# Side-chain replacements in a minibinder against a Spirurina cullin domain

The target was a cullin domain-containing protein from Spirurina, and the sequence used may represent a single domain of it. Its binding site was a mostly helical surface with adjoining loops, where aromatic side chains lay among charged ones.

Target sequence: MGMCAGEETSLAANDVDCLSKLRVYRDYFEKRFIADTESYFANEAAEFIAANPVTEYMKKVEIRLKEEKERCDLHLHESTQDLLAKTLEEVLITKQLDLFQNEFGNLLESNKDSDLERMYTLCSRIENGLDELRVALEKQIARQGEAALDKIADVAVNVSIN

Starting 80-residue minibinder: MLEKLKALYEKAAASDDAQEILEDAKELYEEMKAAGAEPEDVEQMRLAVDLIDENDLTPKEISQILVMIYMSIMFRAANR

Structure prediction before any mutation:
Amino acid sequence: MGMCAGEETSLAANDVDCLSKLRVYRDYFEKRFIADTESYFANEAAEFIAANPVTEYMKKVEIRLKEEKERCDLHLHESTQDLLAKTLEEVLITKQLDLFQNEFGNLLESNKDSDLERMYTLCSRIENGLDELRVALEKQIARQGEAALDKIADVAVNVSIN
Amino acid sequence: MLEKLKALYEKAAASDDAQEILEDAKELYEEMKAAGAEPEDVEQMRLAVDLIDENDLTPKEISQILVMIYMSIMFRAANR
């Protein structure tokens, strides 16, 4: 019998996916699917980033992650779903962390709360993805504090001259 | 073809009749060949039909394969 699922496997079918154990499934379908996904979204991201602001890119990433999750949750085994989610996060977020970190200061200066929340949500998907944002925030606060102290010092000098 | 493939994986996800789904998949494979679909796409569908037939896959297992084929074809087409 070439079936993954026998009578005993059928009784445990809610816990075991025989399909994922087949080499043909993994080599010709799962691996190909992940590679095609990676290639497509890497190209889409590169093209979009080249032509659009980071804030619009983040909105696009949100939509893509939601769309792909909704399609796949109903149909794919959890192990394949996990592999897909990790691939999308790597291509769309991890590979773009420098881009997000460079834009973070601008968003802070302009008080774009919805864009900041979006960036936080996206980066939080990545292990340690918020670490560099926290470092950038600390530097921004320190720089703003130094500028404020310099401005106060200038005012004090001007008052004493006047 | 992509619309029919999507309808098929949705049908498979809701079905208890693996043989009906297999027959539908064979029909779709033949339609793809007749329409001159990309050779890689046709071959992937052929491999899917063979895997389903040779392993007596459940409709849920068939749905998983068809979703991945659907998405692979869609992504390859977008990159062309």

The binder met this site mainly through its third and fourth helices. A script chose the replacements, and each variant was compared with the reference, the best design up to that point. All structures and binding effects described here were computed, and only experiments could confirm them.

## Phe75→Gln/Asn79→Glu

In the binder's fourth helix, Phe75 packed against target Asp36, Thr37, Tyr40 and Phe41, while Asn79 hydrogen-bonded to target Ser39. Replacing both left computed binding about level. The pose shifted, with Gln75 hydrogen-bonding to target Thr37 and Glu79 to target Asn43. These bonds may have offset the lost ring packing. The starting design remained the reference.

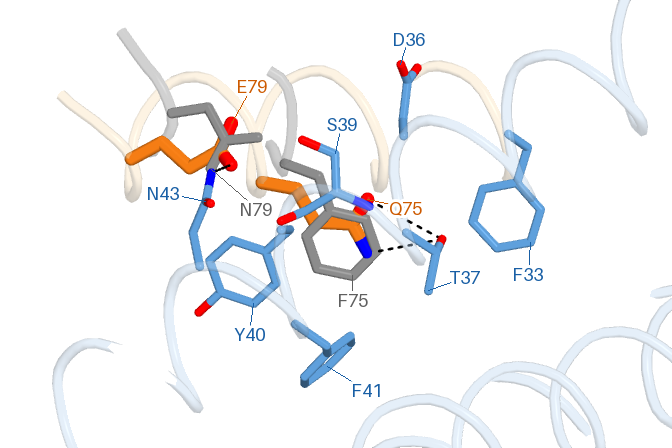
Phe75→Gln/Asn79→Glu is shown near target Thr37, Tyr40 and Asn43, with old side chains gray, new ones orange and target residues blue. These views use one predicted model apiece and draw its polar contacts as dashes; only those that persist from model to model count as bonds in the text.

## Glu3→Asp/Phe75→Tyr

Glu3, in the first helix, had no steady target contact, whereas Phe75 lay against target Tyr40 and its neighbors. Computed binding went up, and this variant became the reference. Tyr75 kept the ring's packing and added a hydrogen bond to target Glu68, while Asp3 still made no lasting contact. Neither replacement was tested alone here, so the new bond could not be taken as the cause.

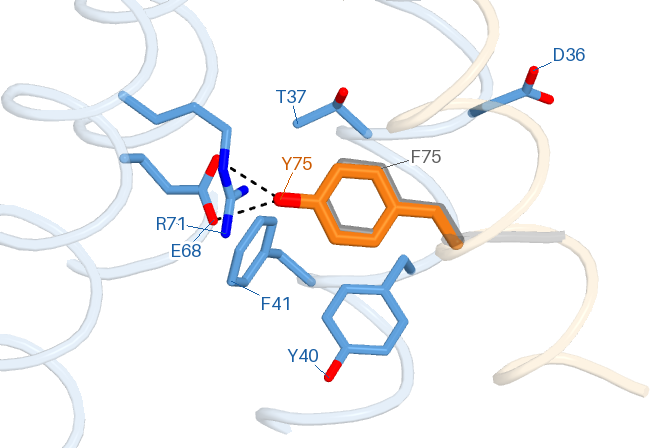
Phe75→Tyr is shown with target Asp36, Thr37, Tyr40, Phe41 and Glu68.

## Ile69→Val/Arg76→His

On the fourth helix, Ile69 touched target Phe29, and Arg76 formed a salt bridge with target Asp36 close to the like-charged target Arg32. Computed binding went down sharply, and the variant was dropped. Val69 still reached the ring, and His76 hydrogen-bonded to the aspartate, but binder Asn79 lost its bond to target Ser39. Poorer fit of either new side chain could have contributed.

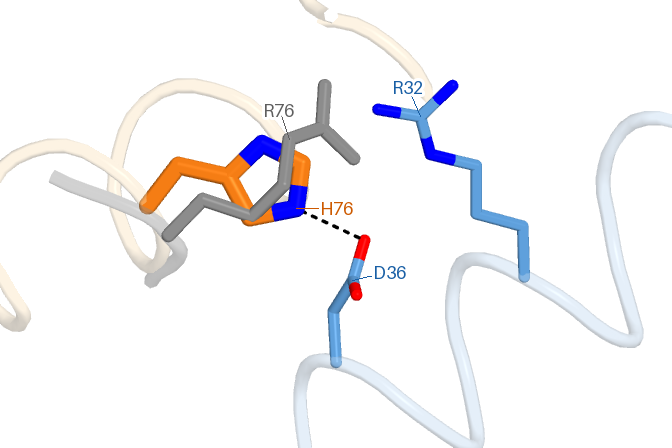
Arg76→His is shown beside target Arg32 and Asp36.

## Leu51→Gly/Arg76→Val

Leu51, in the third helix, packed against target Val24 and Phe29, and Arg76 paired with target Asp36. This combination sent computed binding far down and was discarded. The complex could not be modelled reliably, leaving no new contacts to interpret. Glycine removes a hydrophobic side chain, and both glycine and valine favor helices less than the residues they replaced, which may have mattered.

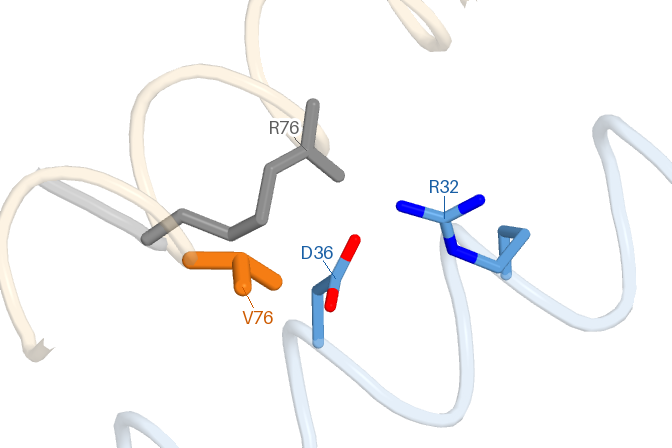
Arg76→Val is shown near target Arg32 and Asp36, with the variant laid onto the reference's pose.

## Arg76→Leu/Ala78→Asn

Arg76 was replaced along with Ala78, which rested on target Tyr40. Computed binding fell steeply, so the reference stood. Leu76 touched target Asp36 without a salt bridge, and Asn78 stayed against the tyrosine. A greasy side chain beside a carboxylate may have been a poor match, as may a polar residue with low helix preference at position 78.

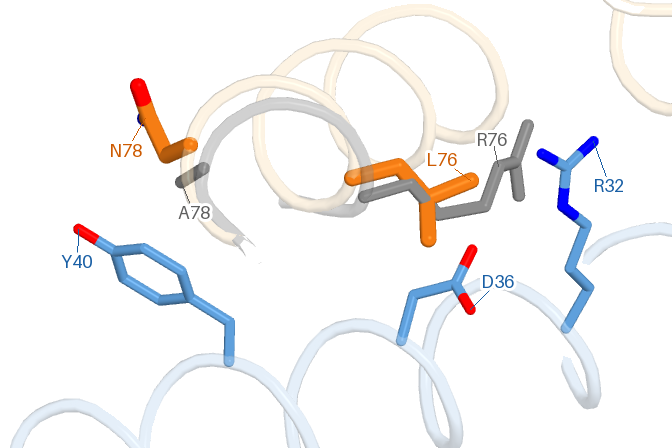
Arg76→Leu/Ala78→Asn is shown with target Arg32, Asp36 and Tyr40.

## Tyr75→Arg/Asn79→Met

In the reference, Tyr75 combined ring packing with its bond to target Glu68, and Asn79 hydrogen-bonded to target Ser39 and Asn43. Computed binding barely moved, and neither replacement was kept. Arg75 formed a salt bridge with target Glu68 and a hydrogen bond with target Thr37, but approached the positive target Arg71. Met79 traded hydrogen bonds for packing. The gains and losses probably balanced.

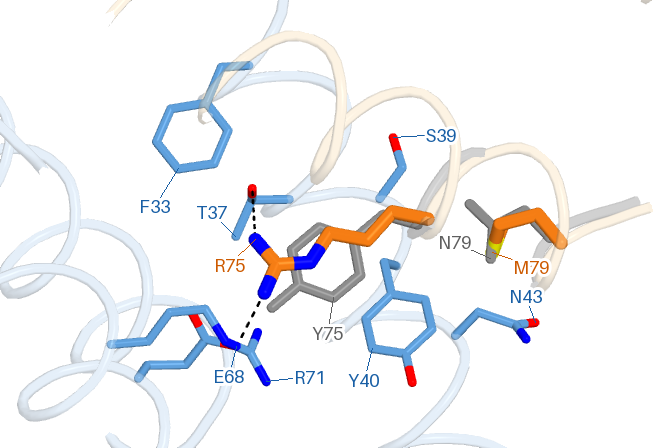
Tyr75→Arg/Asn79→Met is shown among target Thr37, Ser39, Tyr40, Asn43, Glu68 and Arg71.

## Glu40→Asp

Glu40, in the binder's third helix, formed a salt bridge with target Arg32. Shortening it left computed binding essentially unchanged, and the reference was retained. Asp40 made the same bridge, suggesting that the flexible arginine could accommodate either length.

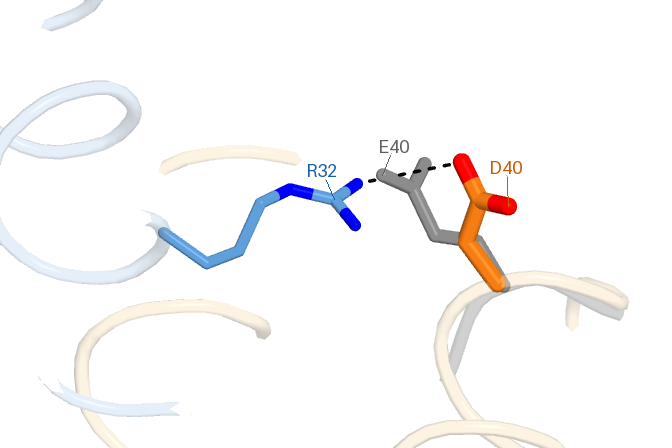
Glu40→Asp is shown next to target Arg32.

## Ala13→Asp/Glu61→Asp

Ala13, in the first helix, grazed target His75. Glu61, in the fourth, touched target Leu19 and the like-charged target Asp15. Computed binding held steady, and the variant was set aside. Asp13 remained marginal, while Asp61 no longer contacted the target consistently. Lost packing may have been offset by reduced repulsion.

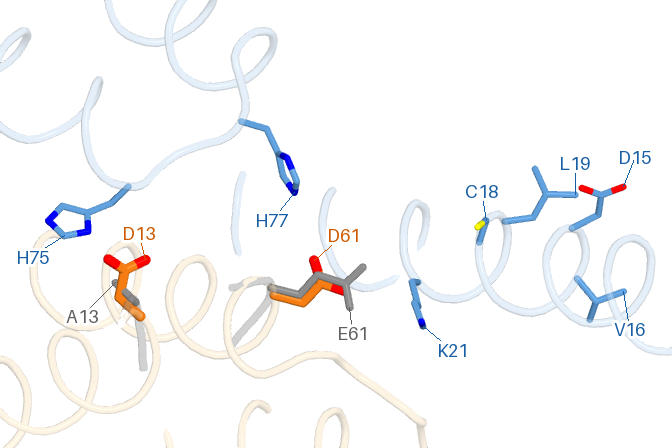
Ala13→Asp/Glu61→Asp is shown with target Asp15, Leu19 and His75.

## Tyr75→Asp/Arg76→Lys

These neighboring binder residues both touched target Asp36, with Tyr75 also reaching target Glu68. A large drop in computed binding ruled the variant out. Asp75 retained only contact with target Tyr40, Lys76 lay near target Arg32 without bridging to the aspartate, and binder Asn79 lost its hydrogen bonds. A short acidic residue probably suited this already acidic patch poorly, although the lysine's share was unresolved.

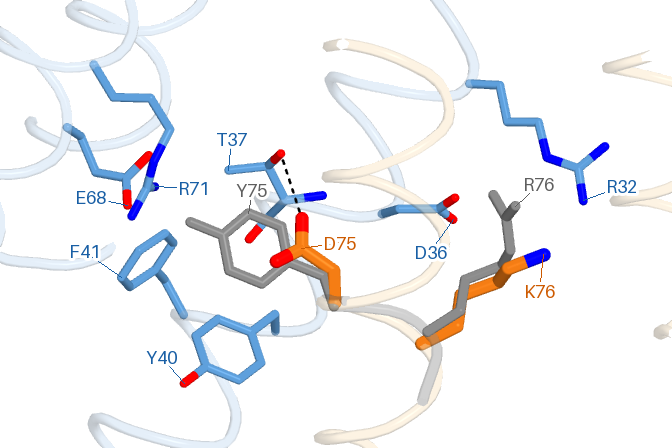
Tyr75→Asp/Arg76→Lys is shown with target Arg32, Asp36, Tyr40 and Glu68.

## Leu51→Phe

Leu51 lay against target Val24 and Phe29. With phenylalanine in its place, computed binding went up, giving a new reference. Phe51 kept those contacts and extended to target Lys21, which also gained packing from binder Leu57 and a salt bridge with binder Glu61. The larger ring probably covered this hydrophobic patch more fully, and as the only replacement it accounted for the gain.

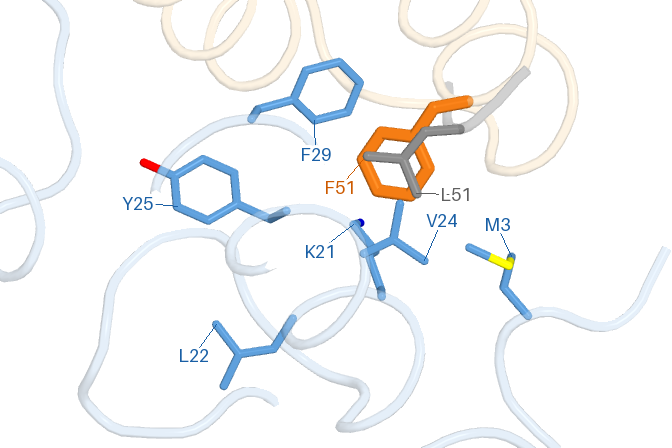
Leu51→Phe is shown against target Lys21, Val24 and Phe29.

## Gln64→Pro/Val67→Leu

On the fourth helix, Gln64 packed against target loop residues Leu76 and His77, and Val67 against target His75 and Leu76. The pair raised computed binding and was carried forward. Pro64 preserved the loop contacts, while Leu67 additionally reached target Arg71. Leucine's longer reach or proline's compact, rigid ring could have improved the fit, but their effects were not separated.

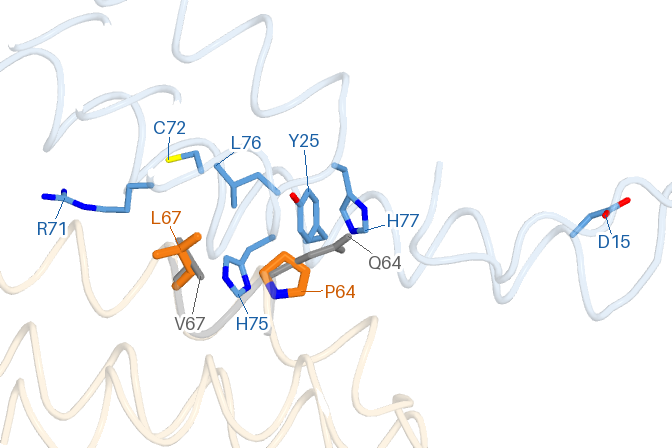
Gln64→Pro/Val67→Leu is shown with target Arg71, His75, Leu76 and His77.

## Ser72→Tyr/Asn79→His

Ser72, in the fourth helix, hydrogen-bonded to target Asp36, and Asn79 to target Ser39 and Asn43. Computed binding went down by a wide margin, and the variant was rejected. Tyr72 touched the aspartate without bonding to it, and His79 bonded to the backbone of target Tyr40 instead of its former partners. Since other replacements at position 79 had been tolerated, crowding by the tyrosine was a plausible but unproven cause.

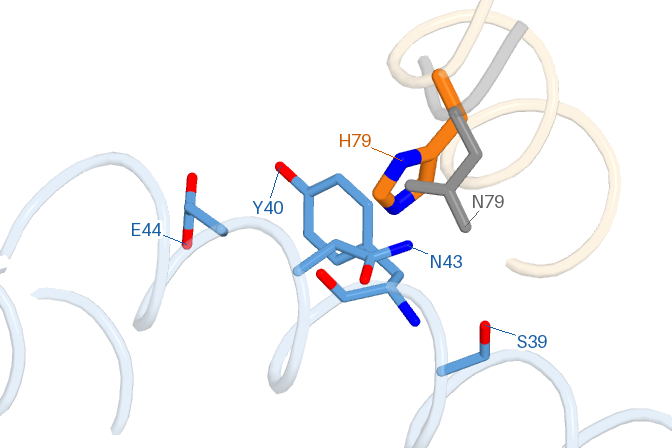
Asn79→His is shown beside target Ser39, Tyr40 and Asn43.

## Ala48→Gly/Arg76→Ser

Ala48, in the third helix, touched target Phe29, and Arg76 still bridged to target Asp36. Computed binding stayed about the same, as did the choice of reference. Both smaller residues made only glancing contact, and binder Ser72 also lost the aspartate. Meanwhile, target Arg32 gained a salt bridge with binder Asp41 and a backbone hydrogen bond with binder Glu40, which may have compensated. The Arg76 bridge thus appeared dispensable in this background and could not by itself explain the earlier declines.

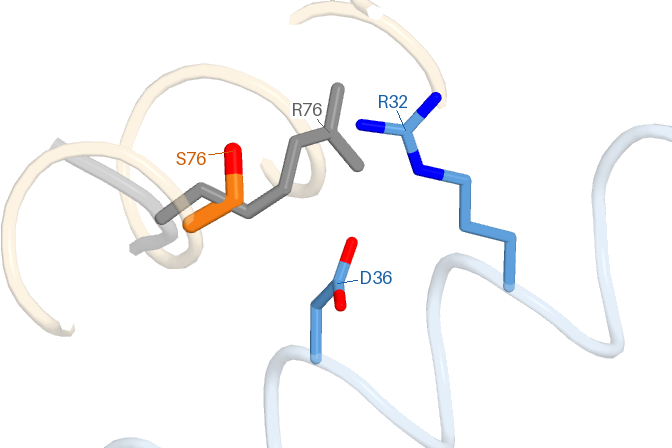
Arg76→Ser is shown near target Arg32 and Asp36.

## Phe51→Leu/Pro64→Arg

Phe51 now covered target Met3, Lys21, Val24 and Phe29, while Pro64 sat against target Leu76 and His77. Computed binding went down, and the reference was kept. Leu51 touched only target Leu22 and Phe29, and Arg64 turned to target His75, hydrogen-bonding to its backbone. Lost packing at either site could explain the decline.

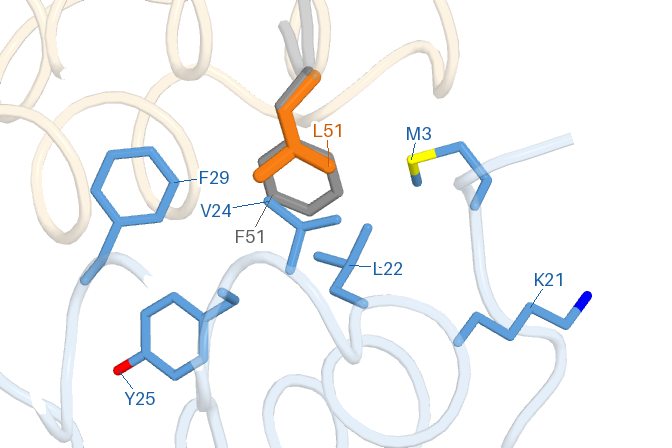
Phe51→Leu is shown among target Met3, Lys21, Leu22, Val24 and Phe29.

## Leu47→Gln/Phe51→Leu

Leu47 packed against target Tyr28 and Phe29, one helical turn from Phe51 and its patch around target Val24. This variant also lowered computed binding and was not adopted. Gln47 remained against both rings, but Leu51 only skimmed target Lys21 and Phe29, and binder Glu61 lost its salt bridge. The result was consistent with a preference for phenylalanine at position 51, although the polar glutamine may have added a cost.

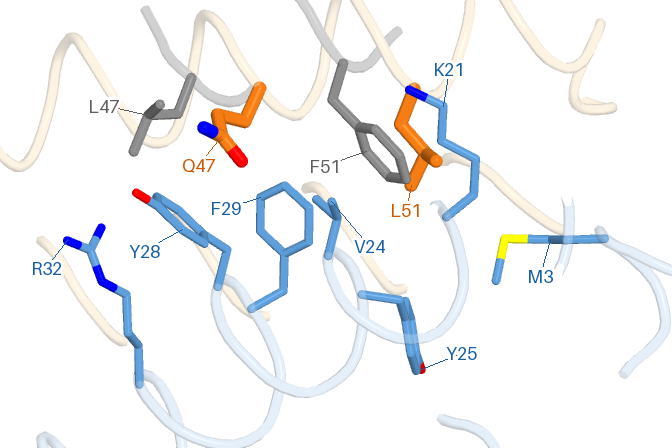
Leu47→Gln/Phe51→Leu is shown with target Lys21, Val24, Tyr28 and Phe29.

## Tyr75→Phe

Tyr75 packed against target Asp36, Thr37, Tyr40 and Phe41, with its hydroxyl bonded to target Glu68. Removing the hydroxyl made no appreciable difference to computed binding, and tyrosine was retained. Phe75 kept all the packing. The hydrogen bond therefore seemed to add little here, leaving the earlier gain from Glu3→Asp/Phe75→Tyr without a clear explanation.

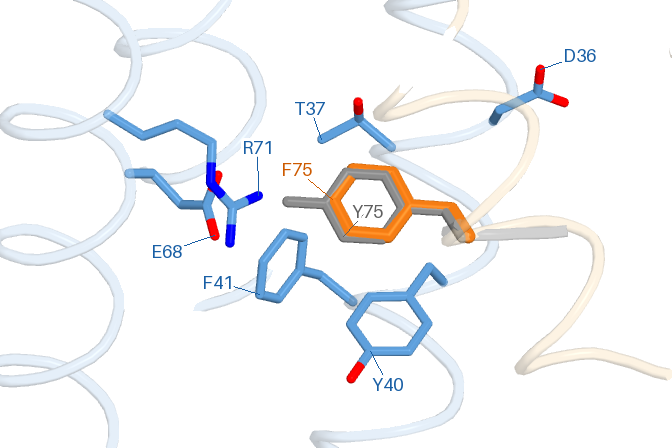
Tyr75→Phe is shown with target Asp36, Thr37, Tyr40, Phe41 and Glu68.

## Leu67→Gln/Asn79→Ser

Leu67 touched target Arg71, His75 and Leu76, and Asn79 bonded to target Ser39 and Asn43. Computed binding was little changed, and the reference stood. Gln67 kept the loop packing and hydrogen-bonded to the backbone of target Arg71, while Ser79 only brushed target Tyr40. Position 67 apparently accepted a polar side chain of similar reach, and the bonds at position 79 again seemed optional.

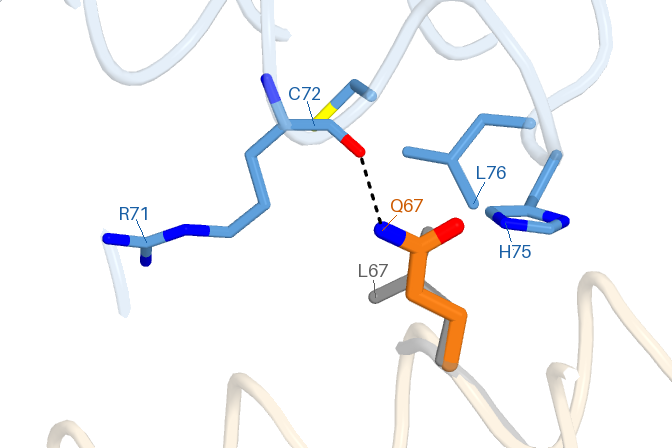
Leu67→Gln is shown with target Arg71, Cys72, His75 and Leu76.

## Glu43→Asp/Asn55→Ala

In the binder's third helix, Glu43 made slight contact with target Arg32, and Asn55 packed against target Lys21. Computed binding remained level, so neither replacement was adopted. Asp43 formed a salt bridge with the arginine, and Ala55 touched the lysine and bonded to it through its own backbone. These polar contacts may have gained little over interactions with water.

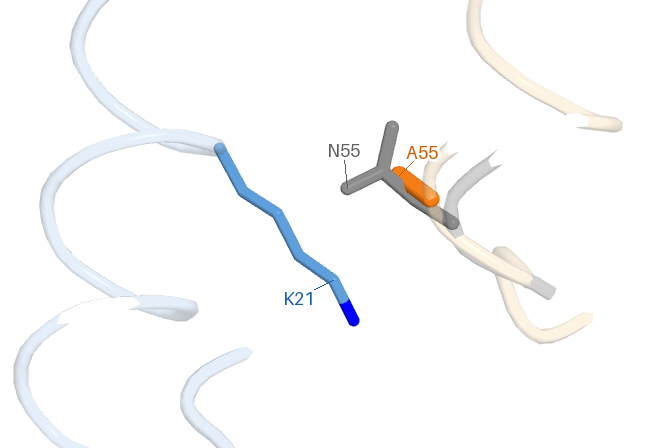
Asn55→Ala is shown beside target Lys21.

## Final design and target preferences

The best design carried Glu3→Asp/Leu51→Phe/Gln64→Pro/Val67→Leu/Phe75→Tyr. Its computed binding was far above that of the starting design, and its interface was predicted with confidence.

Final sequence: MLDKLKALYEKAAASDDAQEILEDAKELYEEMKAAGAEPEDVEQMRLAVDFIDENDLTPKEISPILLMIYMSIMYRAANR

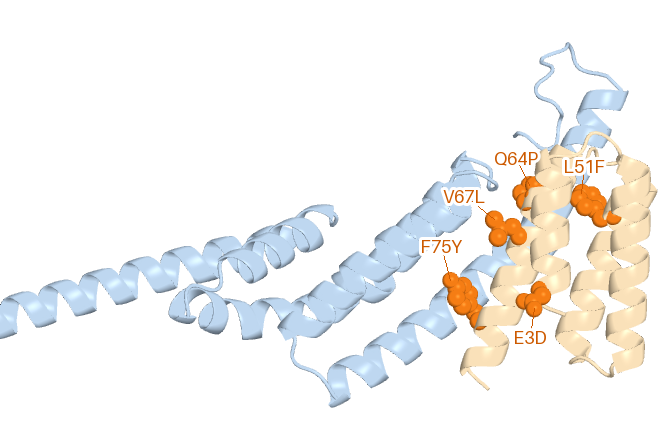
The whole final complex is shown with the target pale blue, the binder pale orange and side chains that differ from the start as orange spheres.

The predictions favored hydrophobic coverage of target Phe29 and its neighbors, provided by binder Leu47, Ala48, Ile65, Met68, Ile69 and, with the clearest evidence, an aromatic ring at position 51. Binder Met68 and Met71 also covered target Phe33, although neither was varied. At the target loop from His75 to His77, the predictions favored binder Pro64 together with a leucine-sized residue at position 67.

Near target Tyr40, binder position 75 accepted either tyrosine or phenylalanine, and long polar residues were tolerated in paired replacements. Binder Ser72 and Arg76 complemented target Asp36, though a variant with serine at position 76 held its computed binding. Positions 40, 43, 55 and 79 appeared permissive, and added polar contacts were no guarantee of a gain.

The predictions argued against shrinking binder position 51 and, less certainly because each came with another replacement, against a bulky residue at 72, an acid at 75, and histidine, valine, leucine or lysine at 76.